# A nanobody against a Streptomycetaceae phosphatase-domain protein

The target was a Streptomycetaceae protein containing a tyrosine-specific protein phosphatase domain, and the sequence used may represent just one domain. The site lay along a helix and the neighboring C-terminal segment.

Target sequence: MGAELRLDAHPVTSWLLLGAAPDSTRAVDELLGLGVTHVLDCRTPRPMPPPAAICSGLVWCSAPTEDDGASRGTDWYSACLAFAERAAREENARLYVHCAAGVNRSPAAAYTILRSRGWTASAARSRILACRAQARPRYFEDAEQCLVELGLVEQERA

Starting nanobody: QVQLVESGGGLVQAGGSLRLSCAASGNISDLSVMGWYRQTPGSQRELVATILMSKARPAGNTNYVDSVKGRFTISGDNAKNTVYLQMSSLKPEDTAVYYCNLKEFYYRLIRTDDYWGQGTQVTVSS

Computed backbone of the complex, before any changes:
Amino acid sequence: MGAELRLDAHPVTSWLLLGAAPDSTRAVDELLGLGVTHVLDCRTPRPMPPPAAICSGLVWCSAPTEDDGASRGTDWYSACLAFAERAAREENARLYVHCAAGVNRSPAAAYTILRSRGWTASAARSRILACRAQARPRYFEDAEQCLVELGLVEQERA
Amino acid sequence: QVQLVESGGGLVQAGGSLRLSCAASGNISDLSVMGWYRQTPGSQRELVATILMSKARPAGNTNYVDSVKGRFTISGDNAKNTVYLQMSSLKPEDTAVYYCNLKEFYYRLIRTDDYWGQGTQVTVSS
């Protein structure tokens, strides 16, 4: 039933969407219909993009990370930010960030990207959790710590 | 490879001003964090101010240590890959070696590269 699976995705902003893996031809068609141009895939092991995504010319970046509760590390968050910035060079770019289920890893990437765009911690958290009911803040504190280490955000007071 | 060229340090009386510059040269990625750290003998380097530098968007997303807020301003010139630290209302406590830092972000290699300048002395006399 892979071709019949609907896209499980939610818009976070006009240019950023968040969700689960687009593992069917139908899901990829829905991404294209939403104007998605760039995809950030957080899954491990590094799966191949669906054939329809390859043929459609979606710009696909694999930034694999485990969903094991440990820190993602500064390198992973910086890679997510770098790809989002590559997308931002294109005037009409619309970025889709996903992991397998869109619950833990890709919400952390989306949170990080919003923070790099000047969103406060509370605003980014609230927007993501409101826009996607399945999203969880499992790695948001990890993201904050890593962004502090990168010098991108200030450490919040206790 | 990235090289950082610092300038603008020196001796100044309390209440005075200095402007530090740091120019980055070489092949720099689409996104980096540039800024200034400072160090006194016997202490760890302390973040002073940072700014997000991007080929796609204006420089922004500034970050300051509390002790310099309202007195120091970081700014960036993306076209020159240069950051500036305008230091005003200087205090003897600001005396330190100031180091320029650049953290380069890569998505294809999933890494961050860290580059440091050689440091410039800032001395604030009472």

All structures and effects described here were predicted by a model, not measured. Numbering runs sequentially along each chain, without an antibody scheme. Each mutant was built on the best design so far, the incumbent, and compared with it.

## 1. Ser54Phe

Ser54, in the nanobody's CDR2, hydrogen-bonded to target Glu85. Replacing it with phenylalanine was strongly disfavored by the calculation. The mutant could not be placed reliably, perhaps because a bulky ring cannot stand in for a small hydroxyl beside a carboxylate.

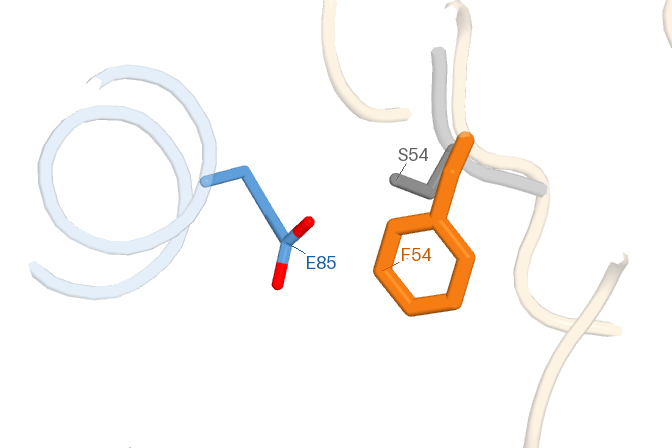
Ser54Phe beside Glu85, with the old side chain gray, the new one orange and target residues blue. In every panel, a dashed line is a polar contact in that particular model; the text follows the consensus of the predictions, so the two can differ.

## 2. Arg57Tyr and Lys103Gln

CDR2's Arg57 formed a salt bridge with target Glu85 and lay against target Arg117, despite their like charges. CDR3's Lys103 touched target Leu150. With tyrosine and glutamine in their places, predicted affinity was far lower. No dependable complex emerged. Losing the salt bridge was a plausible cause, although either mutation could have been responsible.

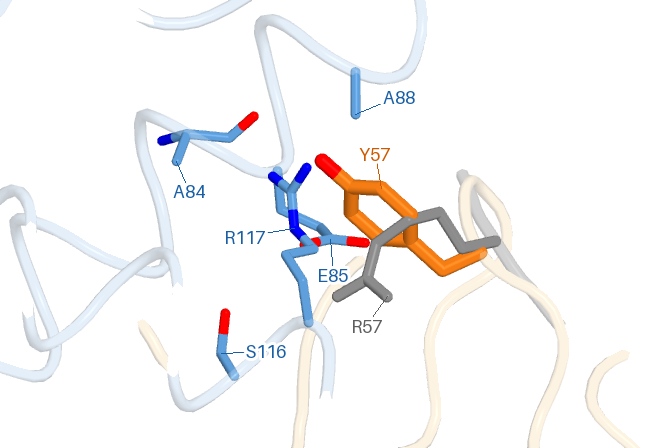
Arg57Tyr laid onto the earlier pose, near target Glu85, Ser116 and Arg117.

## 3. Tyr107Leu

Tyr107, in CDR3, rested against target Cys61, Ala79, Ala82, Phe83 and Arg86, and hydrogen-bonded to that arginine. The leucine mutant came out far behind in the prediction. Leucine still reached Ala82, Phe83 and Arg86, but lost Cys61, Ala79 and the hydrogen bond. It probably covered this largely nonpolar patch less well than the ring, and a new salt bridge from binder Asp30 to Arg86 did not compensate.

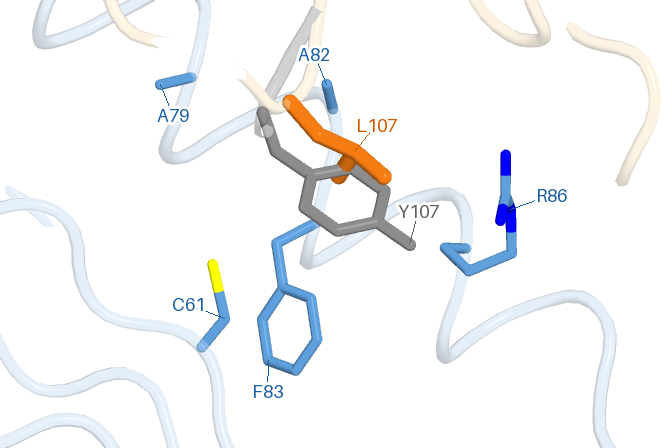
Tyr107Leu among target Cys61, Ala79, Ala82, Phe83 and Arg86.

## 4. Thr112Ser

CDR3's Thr112 hydrogen-bonded to target Asp75 and Ser78, with its backbone also bonding to Asp75. Computed binding went down sharply with serine. Although it retained a hydroxyl, Ser112 held no consistent contact, and binder Ile110 lost target Ala79. Threonine's methyl group may have helped keep this stretch of loop in position.

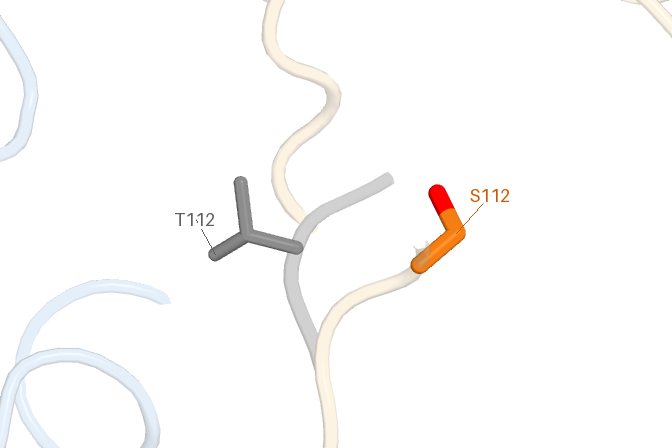
Thr112Ser, with the old binder laid onto the new pose.

## 5. Val33Tyr and Arg111Tyr

Val33, in CDR1, sat against target Gly151, while CDR3's Arg111 only grazed target Asp75 and Ser78. The calculation heavily disfavored putting tyrosine at both positions. The binding mode became uncertain. Crowding near Gly151 was one possibility, but neither mutation was tested alone.

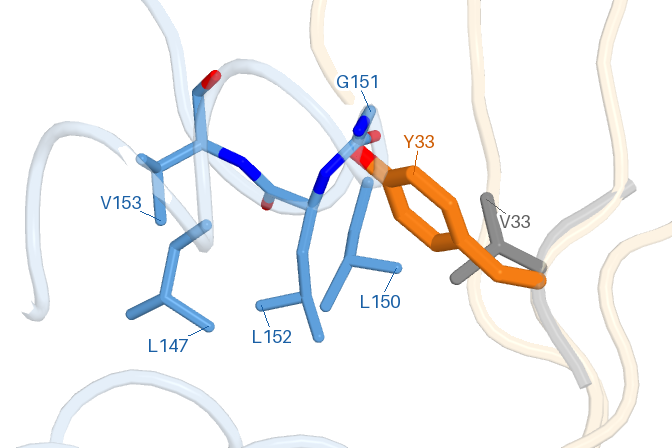
Val33Tyr laid onto the earlier pose, near target Leu150, Gly151 and Leu152.

## 6. Arg57Glu and Arg111Gln

This mutant reversed the charge of Arg57, the partner of target Glu85, and neutralized the peripheral Arg111. It fell far behind the incumbent in the prediction, with no trustworthy pose. Repulsion between Glu57 and Glu85 seemed likely, though the second mutation clouded that reading.

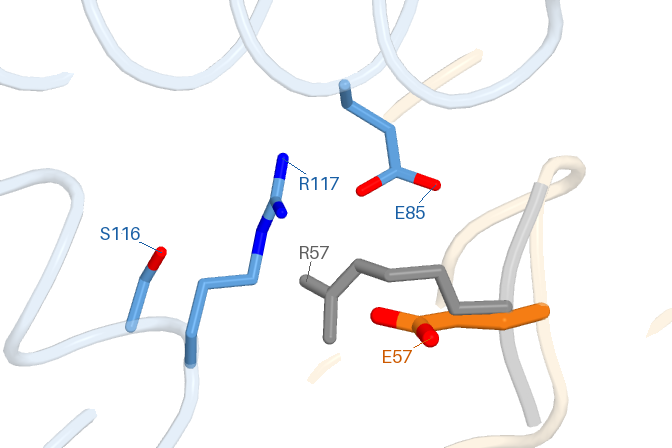
Arg57Glu beside target Glu85, Ser116 and Arg117.

## 7. Tyr107Lys

Lysine replaced the ring that spanned the target patch from Cys61 to Arg86. Predicted affinity was much lower, and the model found no convincing arrangement. A flexible, positive side chain presumably suited neither the nonpolar surface nor the adjacent Arg86.

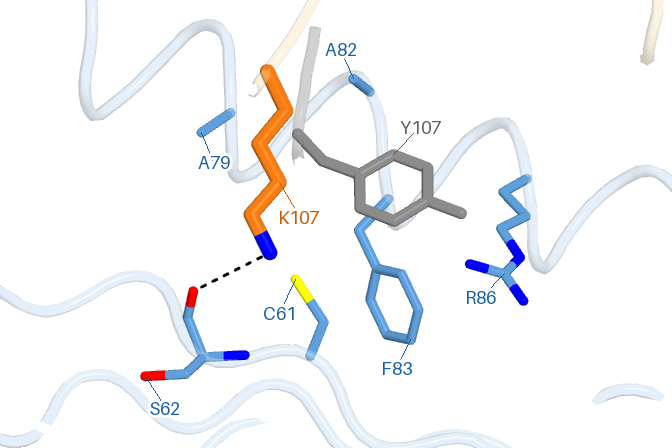
Tyr107Lys near target Cys61, Ala79, Ala82, Phe83 and Arg86.

## 8. Leu31Ile

CDR1's Leu31 leaned on Leu81, Ala82 and Glu85 of the target helix. The isoleucine mutant was favored by the calculation and became the incumbent. Ile31 kept the same partners, while binder Val33 and Phe105 both gained contact with target Leu152. Ser54 fitted less closely against Glu85 but kept its hydrogen bond. The different branching may have let neighboring nonpolar groups settle together better.

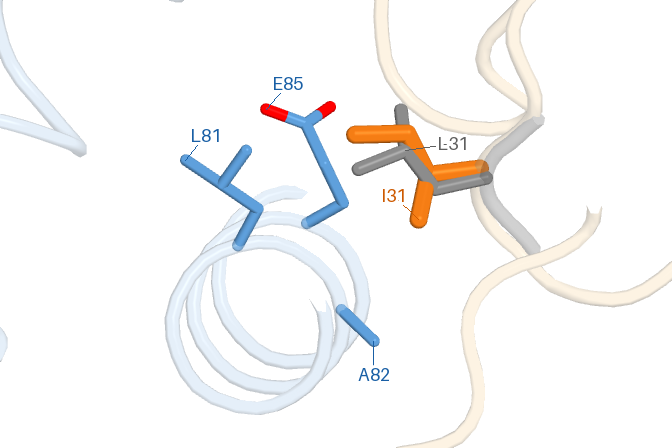
Leu31Ile against target Leu81, Ala82 and Glu85.

## 9. Arg57Glu

In the Ile31 incumbent, Arg57 paired with target Glu85, touched Arg117 and hydrogen-bonded to the backbone of Ser116. With glutamate as the only change, computed binding dropped steeply and the pose was unreliable. Charge reversal here was therefore sufficient by itself. Keeping the Glu85 salt bridge apparently mattered more than relieving repulsion from Arg117.

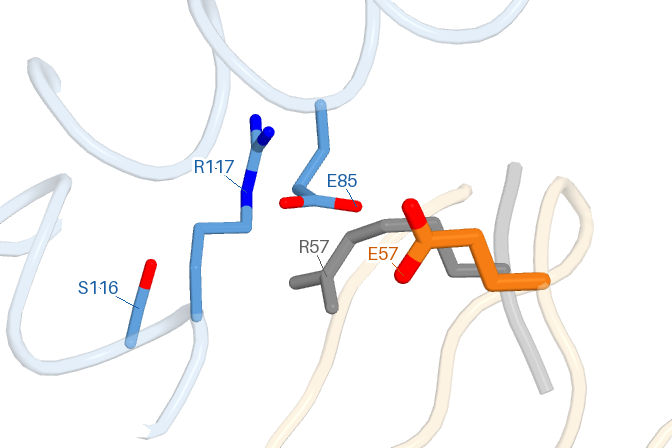
Arg57Glu laid onto the earlier pose, beside target Glu85, Ser116 and Arg117.

## 10. Ile28Asp and Tyr106Asn

Ile28, in CDR1, had no lasting target contact, and CDR3's Tyr106 merely brushed target Ala79 and Ala82. The aspartate and asparagine mutant came out ahead in the prediction, so both mutations joined Ile31 in the incumbent. Neither new side chain gained a partner. Elsewhere, binder Thr112 picked up target Leu150, while Ile110 lost Asp75. These contacts did not clearly explain the gain, and neither mutation could be credited separately.

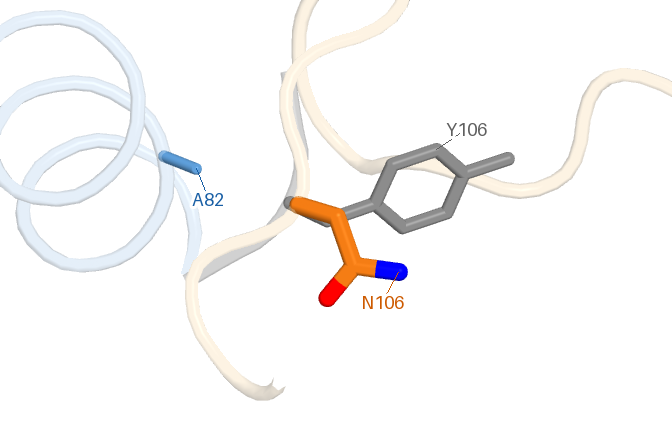
Tyr106Asn near target Ala82.

## 11. Thr50Leu and Tyr107Pro

CDR2's Thr50 hydrogen-bonded to the backbone of target Gly151. Tyr107 still covered its patch, now without the hydrogen bond to Arg86. Substituting leucine and proline left predicted affinity far lower. Leu50 touched Gly151 but had no hydroxyl to offer, binder Val33 lost that glycine, and Pro107 reached only Ala79 and Ala82. Both the missing hydrogen bond and the reduced coverage could have contributed.

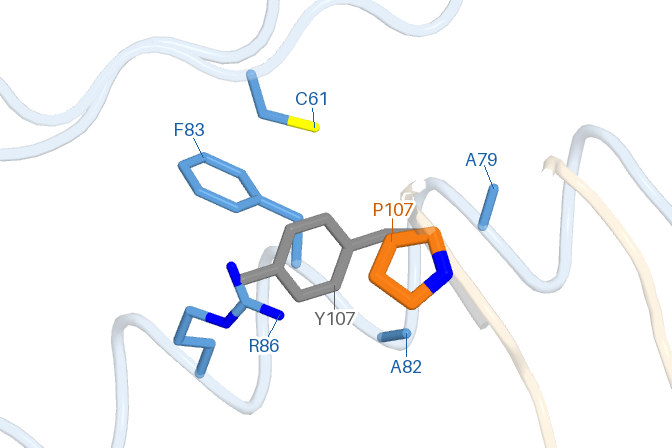
Tyr107Pro by target Cys61, Ala79, Ala82, Phe83 and Arg86.

## 12. Ile31Arg and Tyr107Trp

Ile31, against target Leu81, Ala82 and Glu85, became arginine, and Tyr107, which also touched Ala82, became tryptophan. The calculation strongly disfavored the pair and yielded no credible complex. Two larger side chains may have crowded the helix, but tryptophan's own effect remained unknown.

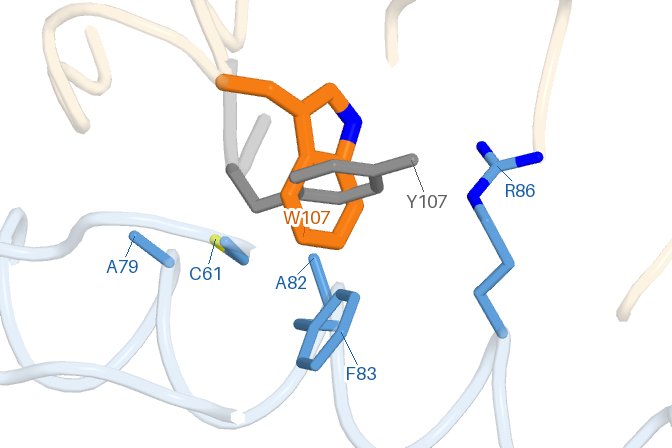
Tyr107Trp near target Cys61, Ala79, Ala82, Phe83 and Arg86.

## 13. Leu52Asn and Ala56Leu

Within CDR2, Leu52 now contacted target Leu152, and Ala56 sat against target Ala88 and Arg89. Computed binding went down with asparagine and leucine, though less severely than in the earlier setbacks. Asn52 kept Leu152 and Leu56 added Glu85. However, binder Asp30, Ile31 and Lys55 lost contact with target Arg86, Leu81 and Arg89 respectively, and binder Arg108 approached the like-charged Arg86. Added bulk at 56 may have displaced the loops, or polar Asn52 may have suited Leu152 poorly.

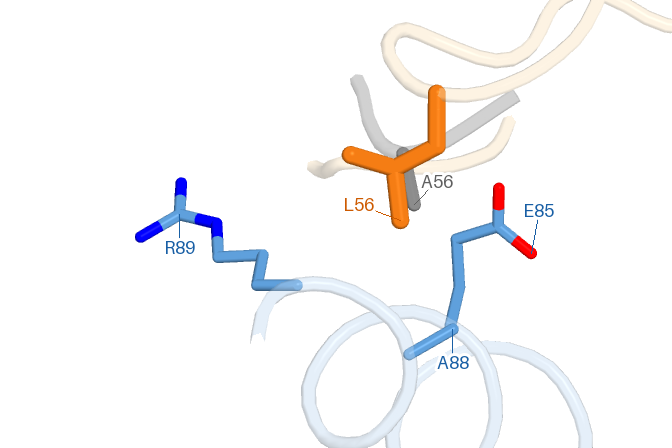
Ala56Leu against target Glu85, Ala88 and Arg89.

## 14. Phe105Leu and Tyr107Gly

CDR3's Phe105 bridged target Ser78, Leu81, Leu150 and Leu152, while Tyr107 occupied the patch around Phe83. Exchanging these rings for leucine and glycine put the mutant far behind in the prediction. Leu105 retained only Ser78 and Leu81, and Gly107 scarcely reached Ala79 and Ala82. The combined loss of nonpolar contact was the likely cause.

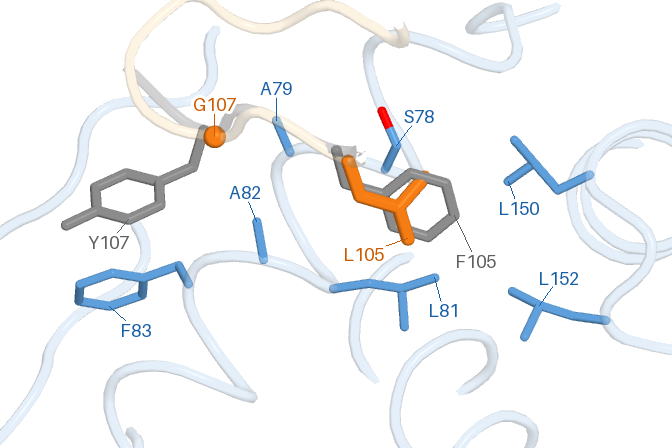
Phe105Leu and Tyr107Gly near target Ser78, Leu81, Ala82, Phe83, Leu150 and Leu152.

## 15. Arg57Lys and Tyr107Asn

Lysine preserved the positive charge with which Arg57 met target Glu85, while asparagine replaced the Tyr107 ring beside target Phe83. Predicted affinity was again far lower, with no well-defined pose. Given the other results at 107, losing the ring could have sufficed, leaving open whether lysine could serve at 57.

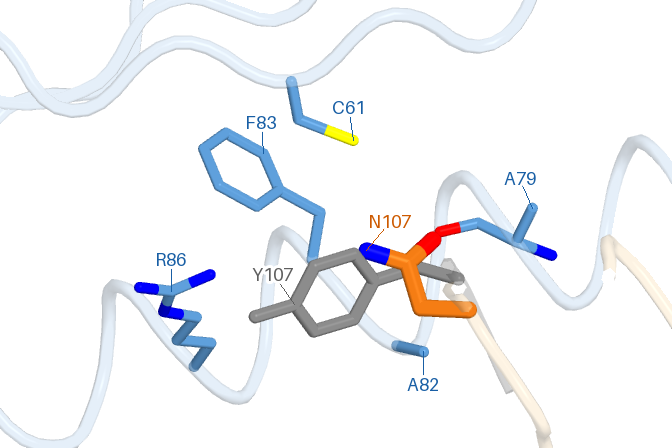
Tyr107Asn near target Cys61, Ala79, Ala82, Phe83 and Arg86.

## The best design and what the target wants

The best design was mutant 10, carrying Ile28Asp, Leu31Ile and Tyr106Asn. Its interface was modelled with confidence, and its predicted affinity was far higher than that of the starting nanobody.

Final nanobody: QVQLVESGGGLVQAGGSLRLSCAASGNDSDISVMGWYRQTPGSQRELVATILMSKARPAGNTNYVDSVKGRFTISGDNAKNTVYLQMSSLKPEDTAVYYCNLKEFNYRLIRTDDYWGQGTQVTVSS

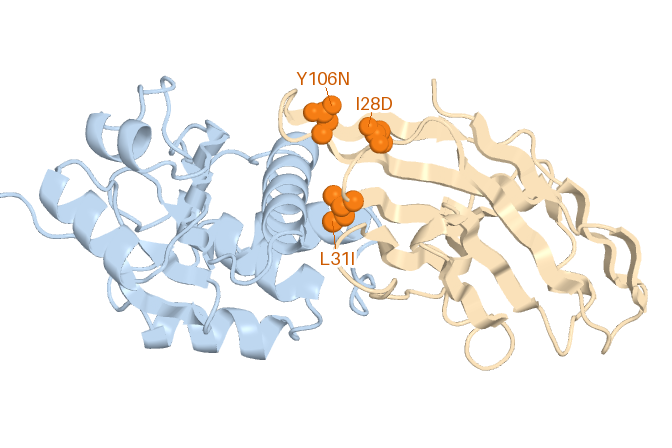
The final complex, with the target pale blue, the binder pale orange and side chains differing from the start shown as orange spheres.

The predictions favored nonpolar coverage of the target helix and nearby leucines. Tyrosine at binder position 107 spanned the Cys61, Ala79, Ala82 and Phe83 patch, and isoleucine at 31 fitted against Leu81 and Ala82. Phe105 and Val33 reached toward Leu152, although their importance was never isolated.

Around that core, the calculation favored Ser54 and Arg57 facing target Glu85, and threonine at 112 by Asp75 and Ser78. Thr50's hydrogen bond to Gly151 also persisted, as did the untested salt bridges from binder Asp30 to Arg89 and from framework Lys69 to Glu154. Polar residues were accepted together at the peripheral positions 28 and 106.

The predictions argued against a bulky ring at 54, negative charge at 57, serine at 112, and leucine or lysine at 107. Every mutant that replaced Arg57 or Tyr107 came out far behind in the prediction.